# Substitutions in a minibinder against a clostridial ubiquitin-like domain-containing protein

The target is a ubiquitin-like domain-containing protein from Clostridia.

Target sequence: METIIVELFVPATSSTFDFQLPSTGRVCDIVNEIIRILEATQQNLQFDKELPVLCDLEHGRSLNPAAFIAQTGIHDGSRLMLI

Starting binder sequence: NNMERLRKILKDFPEFLKEKSGLKSSSNLSKIKPNKLMELVKEFIKEAEEKGELDEVMYPLVLQAIVRVMRTIIKQYPEEEREILEKELEKLSQ

Computed backbone of the complex, before any changes:
Amino acid sequence: METIIVELFVPATSSTFDFQLPSTGRVCDIVNEIIRILEATQQNLQFDKELPVLCDLEHGRSLNPAAFIAQTGIHDGSRLMLI
Amino acid sequence: NNMERLRKILKDFPEFLKEKSGLKSSSNLSKIKPNKLMELVKEFIKEAEEKGELDEVMYPLVLQAIVRVMRTIIKQYPEEEREILEKELEKLSQ
């Protein structure tokens, strides 16, 4: 399974994290995995039922949750923001 | 780009809440009383406007993003206080 490492800014925590993500699948699957990890590792962090939005800081856009990761331009070293 | 502008504004938001409320850590934000929390949120937005950070394009992006971040933050509050805050956030997002 191929993976990429991205830099993720999460404003609710004031922190930026390095995440190892799969390079295949859909954006929504990646976001759900990120949420699971953050909720398990960060004190008092719980996301709402609505999926947070994953933003690509390099290209200045929010990512379509239904898009495949390969369609997004996300790569090793991408700078992302979760809101 | 507008996402980098948004990131720069949002980077200051939890620290603003912490400093103005006298907290030592942003992980303790649920200790801020609901009325005070909403006052600080509105103050943050007003200060961003006064600094010229909120033009016609950025205002809706920042507002939407703050509401999303706040919905995560208020999950730490007891249910009764969270209900008050959810109603206030709905007003803010209109």

Every structure and binding outcome here comes from prediction rather than measurement.

1. Does the binder hold the target more tightly with Glu4→Pro and Leu6→Gln, both in helix 1? Seemingly not; its predicted grip loosens greatly. In the parent sequence, Glu4 forms a salt bridge with target Arg79, and Leu6 rests against target Met81. The variant cannot be placed reliably, so its contacts are unknown, though proline may disturb the helix and glutamine may suit a nonpolar neighbor poorly.

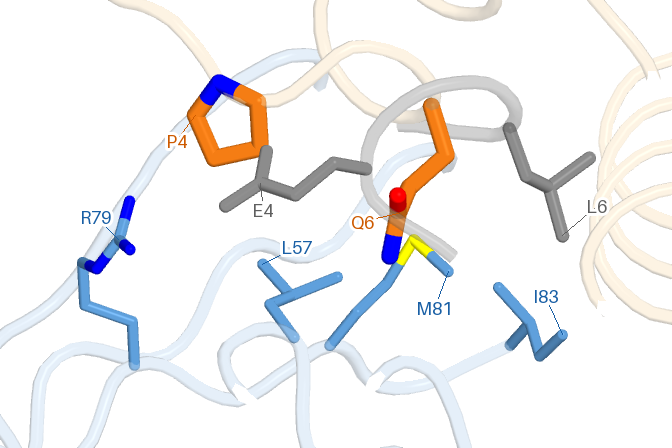
Glu4→Pro and Leu6→Gln, with old side chains gray, new ones orange, and target Leu57, Arg79, Met81 and Ile83 blue. Dashes in these pictures mark polar contacts in a single prediction; the text goes by what most predictions agree on, which may be fewer bonds.

2. Would Glu4→Ala with Arg7→Lys, in helix 1, bind better or worse than the parent sequence? Worse, by prediction. Lys7 keeps arginine's contacts with target Phe9, Leu57 and Met81, but Ala4 only grazes Leu57 and cannot pair with target Arg79. The missing salt bridge is a plausible cause.

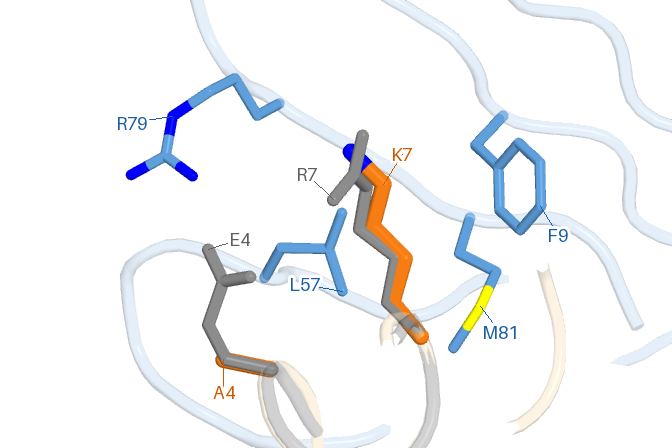
Glu4→Ala and Arg7→Lys beside target Phe9, Leu57, Arg79 and Met81.

3. Up, down or flat: where do Arg68→Thr and Lys75→Met, in helix 3, send predicted binding? Down. Position 68 still touches target Ile83, and position 75 still lies against target Gln46 and Asp48. Uncharged methionine, however, gives up lysine's salt bridge to Asp48, which may contribute to the decline.

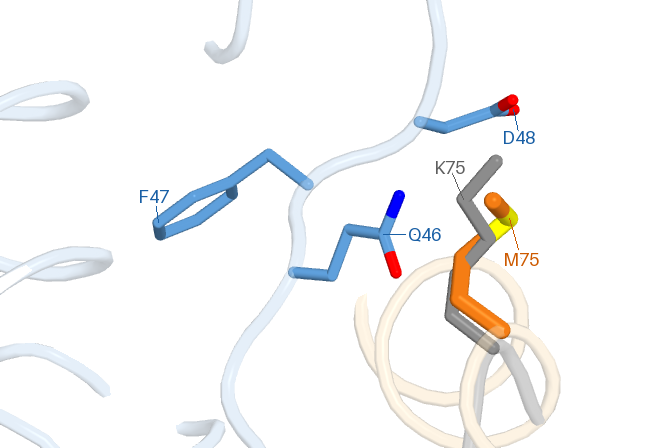
Lys75→Met beside target Gln46, Phe47 and Asp48.

4. Are Glu4→Arg in helix 1 and Thr72→Phe in helix 3 likely to hurt the interaction? Yes, the predicted harm is large. Arg4 hydrogen-bonds to the backbone of target Leu57, but puts a positive charge near target Arg79 where a salt bridge was. Phe72 keeps threonine's contacts with target Ala12 and Phe47 and adds Leu45 and Gln46. Repulsion or the ring's bulk could outweigh these additions.

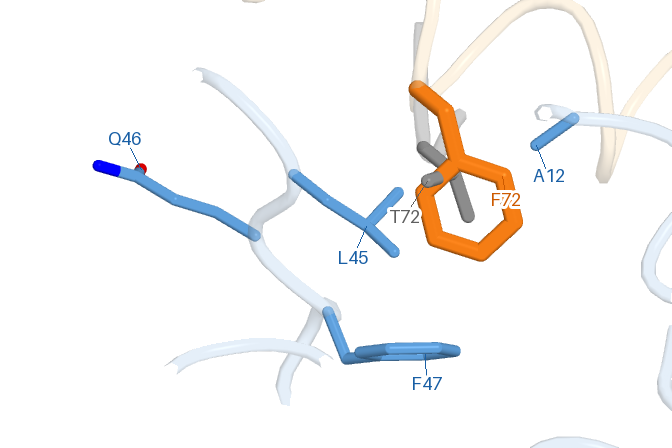
Thr72→Phe among target Ala12, Leu45, Gln46 and Phe47.

5. Do Leu6→Asp and Arg7→Lys, in helix 1, tighten the binder's hold? Seemingly not; the modelled grip loosens. Lys7 has the same neighbors as arginine, whereas Asp6 loses leucine's contact with target Met81, suggesting that this spot prefers a nonpolar group. Some contacts form elsewhere, but binder Lys75 loses its salt bridge to target Asp48.

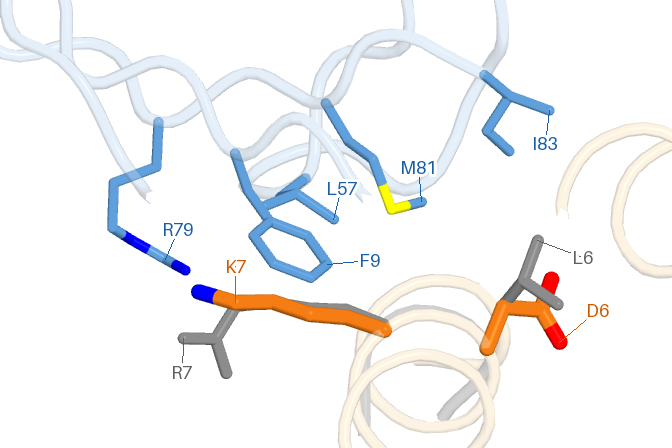
Leu6→Asp and Arg7→Lys near target Phe9, Leu57, Arg79 and Met81.

6. Would Ser26→Thr in a loop, with Arg68→Phe in helix 3, bind better or worse? Worse than the parent sequence, as computed. Thr26 brushes target Thr13 and Ser14, where serine has no lasting contact, and Phe68 meets target Ile83 as arginine does. These contacts do not explain the loss.

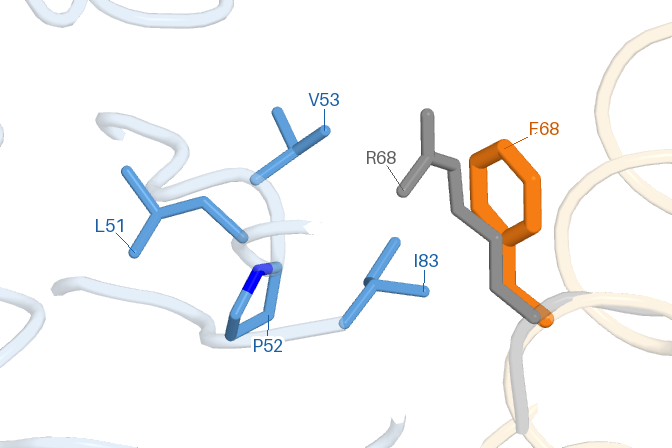
Arg68→Phe near target Leu51, Pro52, Val53 and Ile83.

7. Does predicted binding go up, go down or stay flat with Ser26→Asn in the loop and Ala65→Arg in helix 3? Far down. In the parent sequence, Ser26 has no stable partner and Ala65 just reaches target Ile83. Arginine may be too large there, but the variant yields no dependable arrangement from which to judge.

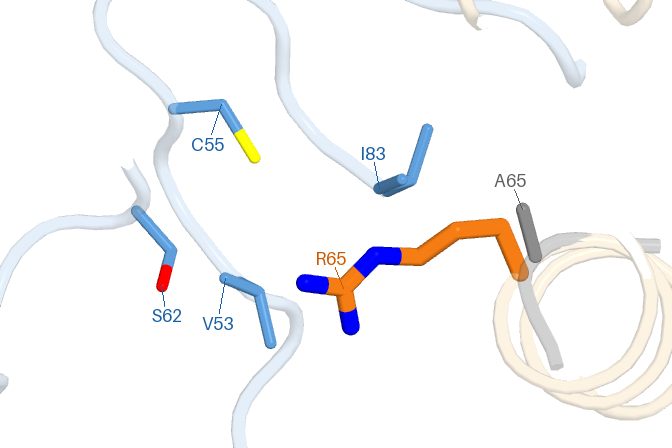
Ala65→Arg near target Val53, Cys55, Ser62 and Ile83.

8. Is Lys11→Leu in helix 1, with Ser26→Asp in the loop, likely to hurt? No, the predicted interaction stays about the same. Leu11 settles against target Phe9, which lysine only skims, and position 26 remains without a regular partner. The added nonpolar contact brings no evident net gain, and the starting design remains the parent sequence.

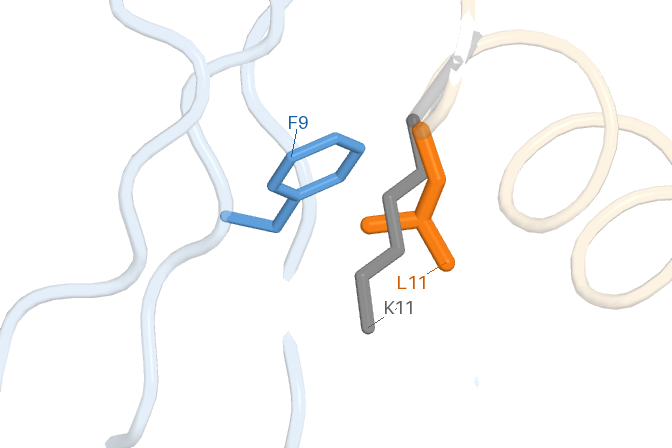
Lys11→Leu beside target Phe9.

9. Does the binder hold on more tightly with Arg68→Asp and Lys75→Val in helix 3? Seemingly not; its predicted grip is far looser. The binder sits differently: position 68 moves from target Ile83 to Phe9, and position 75 leaves target Gln46 and Asp48 for Arg79. Removing both positive charges may undermine its placement beside the target's acidic loop.

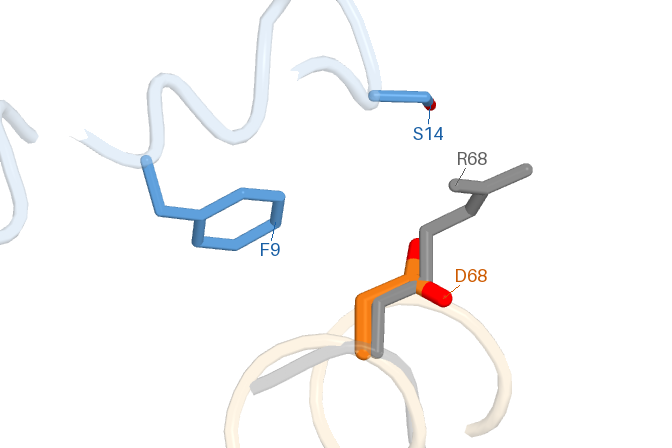
Arg68→Asp near target Phe9 and Ser14, with the old binder laid onto the new pose.

10. Would Arg7→Ala in helix 1, with Thr72→Ile in helix 3, bind better or worse? Better, by prediction, and this variant becomes the parent sequence. Ala7 retains contact with target Phe9, Leu57 and Met81 without holding a positive charge near target Arg79. Ile72 offers target Ala12 and Phe47 a more hydrophobic partner than threonine, and binder Glu4 gains contact with target Leu57. Either substitution, or both, could be responsible.

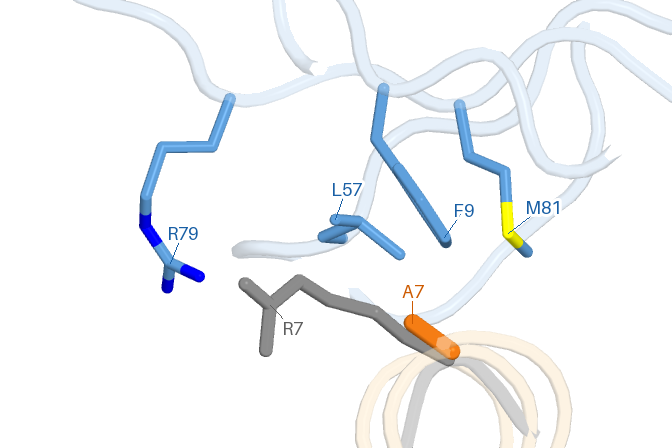
Arg7→Ala among target Phe9, Leu57, Arg79 and Met81.

11. Up, down or flat: how does computed binding respond to Glu15→Asp in helix 1 and Glu86→Phe in helix 4? Flat, so neither is kept. Either acid at position 15 only grazes target Ser14, and neither residue at 86 engages the target. Binder Arg71 switches its salt bridge from target Glu50 to Asp48, while binder Lys75 and Gln76 lose polar links, with little apparent net effect.

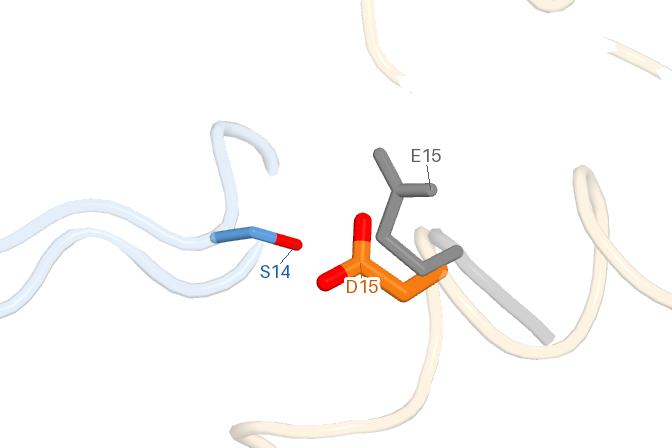
Glu15→Asp beside target Ser14.

12. Are Asn1→Glu in the N-terminal loop and Arg68→Ile in helix 3 likely to hurt? Yes, predicted binding falls sharply. Glu1 loses asparagine's hydrogen bond to the backbone of target Leu57. Ile68 still touches target Ile83 but lacks the salt bridge that Arg68 makes with target Glu50 in this parent sequence. Both losses may matter, along with reduced helix 1 packing against target Leu57 and Met81.

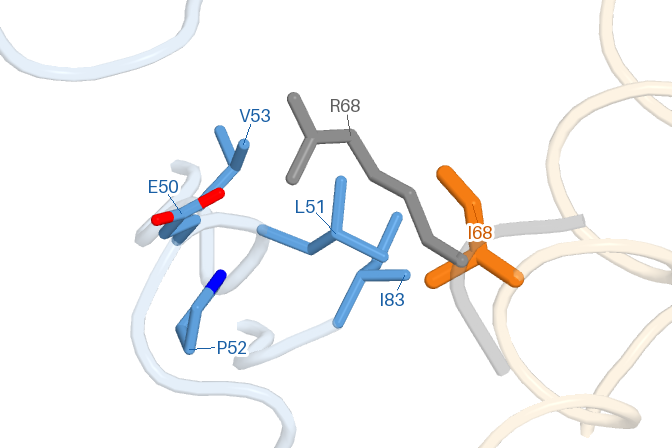
Arg68→Ile near target Glu50, Leu51, Val53 and Ile83.

13. Do Pro14→Val and Glu15→Asp, in helix 1, give a tighter hold? Seemingly yes; predicted binding improves, and both enter the parent sequence. Pro14 contacts target Ala12, whereas Val14 lies against target Ser14. Binder Asp15 and Lys11 now hydrogen-bond to that serine, which Glu15 only brushes, and binder Leu10 reaches target Met81. Since Asp15 makes no such bond in trial 11, replacing proline may let this stretch of helix sit more favorably.

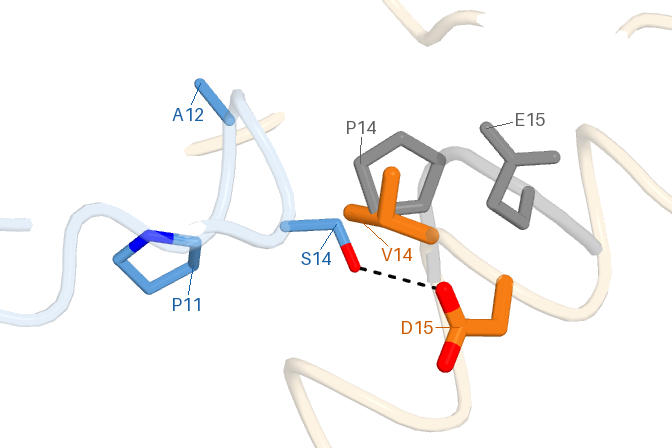
Pro14→Val and Glu15→Asp beside target Pro11, Ala12 and Ser14.

14. Would Lys33→Pro in a loop, with Val62→Ala in helix 3, bind better or worse? Neither; the prediction is about the same, and the parent sequence stands. Neither position has a lasting target contact before or after, which probably explains the indifference.

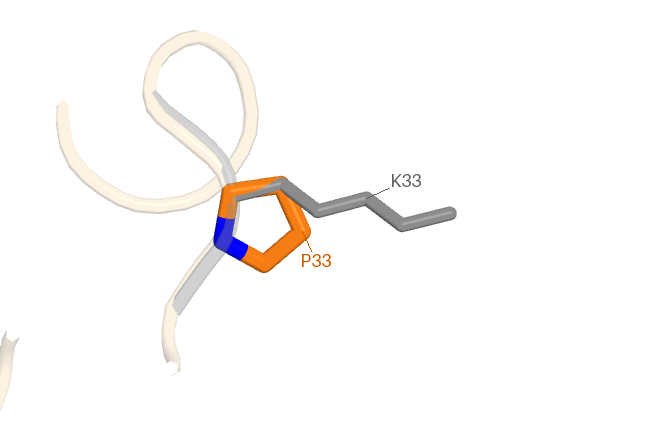
Lys33→Pro, with no target residue close enough to be drawn.

15. Is predicted binding up, down or flat with Ala7→Ile and Lys11→Arg in helix 1? Down, by a wide margin. Ile7 keeps target Leu57 and Met81 but loses Phe9. Arg11 stays against target Phe9 but lacks lysine's hydrogen bond to target Ser14. Binder Asn1 and Met3 also lose contacts with target Leu57, suggesting that the bulkier side chains shift the helix.

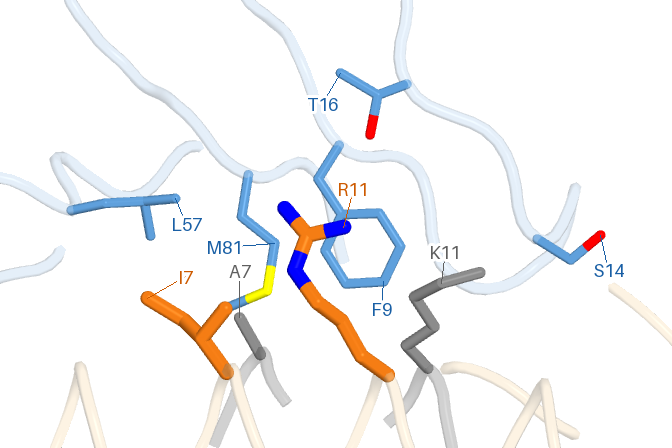
Ala7→Ile and Lys11→Arg near target Phe9, Ser14, Leu57 and Met81.

16. Is the interaction likely to suffer from Lys18→Arg in helix 1 and Arg71→Met in helix 3? Yes, it is predicted to weaken. Position 18 merely trades a glancing touch on target Ser14 for one on Thr13. Arg71 lies against target Asp48, while Met71 finds no consistent partner, so losing a positive charge beside the acidic loop seems the likelier cause.

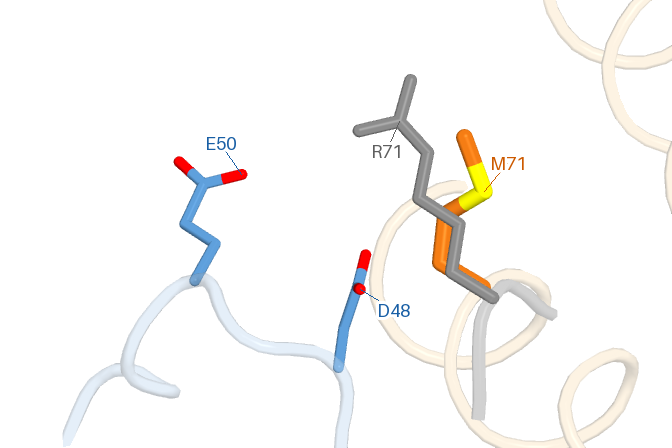
Arg71→Met near target Asp48 and Glu50.

17. Does the binder hold on more tightly with Asp15→Glu in helix 1 and Arg68→Lys in helix 3? Seemingly not; its computed grip loosens. Glu15 loses the hydrogen bond to target Ser14, as does binder Lys11, although binder Lys18 gains one. Arg68 pairs with target Glu50 and hydrogen-bonds to the backbones of target Leu51 and Ile83, while Lys68 makes only glancing contacts. Both charges are preserved, so side-chain length and shape appear to matter.

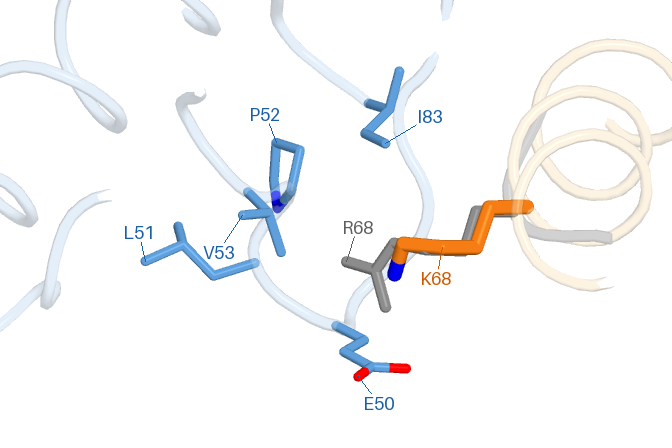
Arg68→Lys near target Glu50, Leu51, Val53 and Ile83.

The best design overall comes from trial 13. It carries Arg7→Ala, Pro14→Val, Glu15→Asp and Thr72→Ile, and is predicted to bind far better than the start, with a confidently modelled interface.

Final binder sequence: NNMERLAKILKDFVDFLKEKSGLKSSSNLSKIKPNKLMELVKEFIKEAEEKGELDEVMYPLVLQAIVRVMRIIIKQYPEEEREILEKELEKLSQ

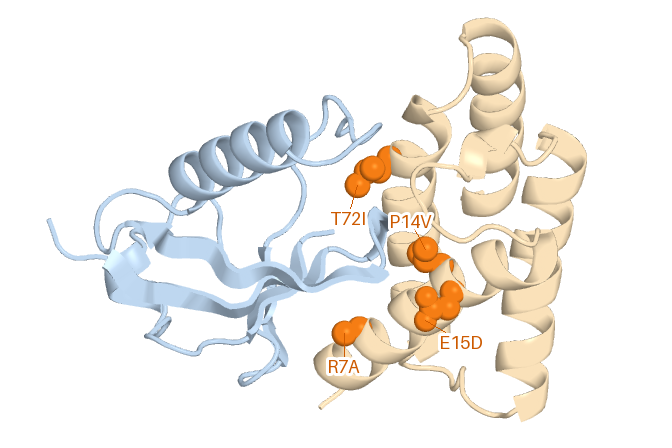
The whole final complex, with the target pale blue, the binder pale orange, and side chains that differ from the start as orange spheres.

The predictions favor a binder whose helices 1 and 3 carry the interface. On helix 1, nonpolar Met3, Leu6, Ala7 and Leu10 cover the target patch around Phe9, Pro11, Leu57 and Met81, with a small, uncharged residue apparently best at position 7. Polar links flank this patch: binder Asn1 bonds to the target backbone, acidic Glu4 pairs with target Arg79, and binder Lys11 and Asp15, alongside Val14, bond to target Ser14.

On helix 3, the predictions favor hydrophobic Val69 and Ile72 against the target surface formed by Pro11, Ala12 and Phe47, and positive Arg68, Arg71 and Lys75 facing target Asp48 and Glu50. Every variant lacking Arg68 is predicted to bind worse, even the one with lysine.

They argue against removing those charges or Glu4, making position 6 polar, or adding bulk at positions 7 and 65. Positions 33, 62 and 86 tolerate the substitutions tried. Because every trial changes two residues, each preference at a single position remains an inference.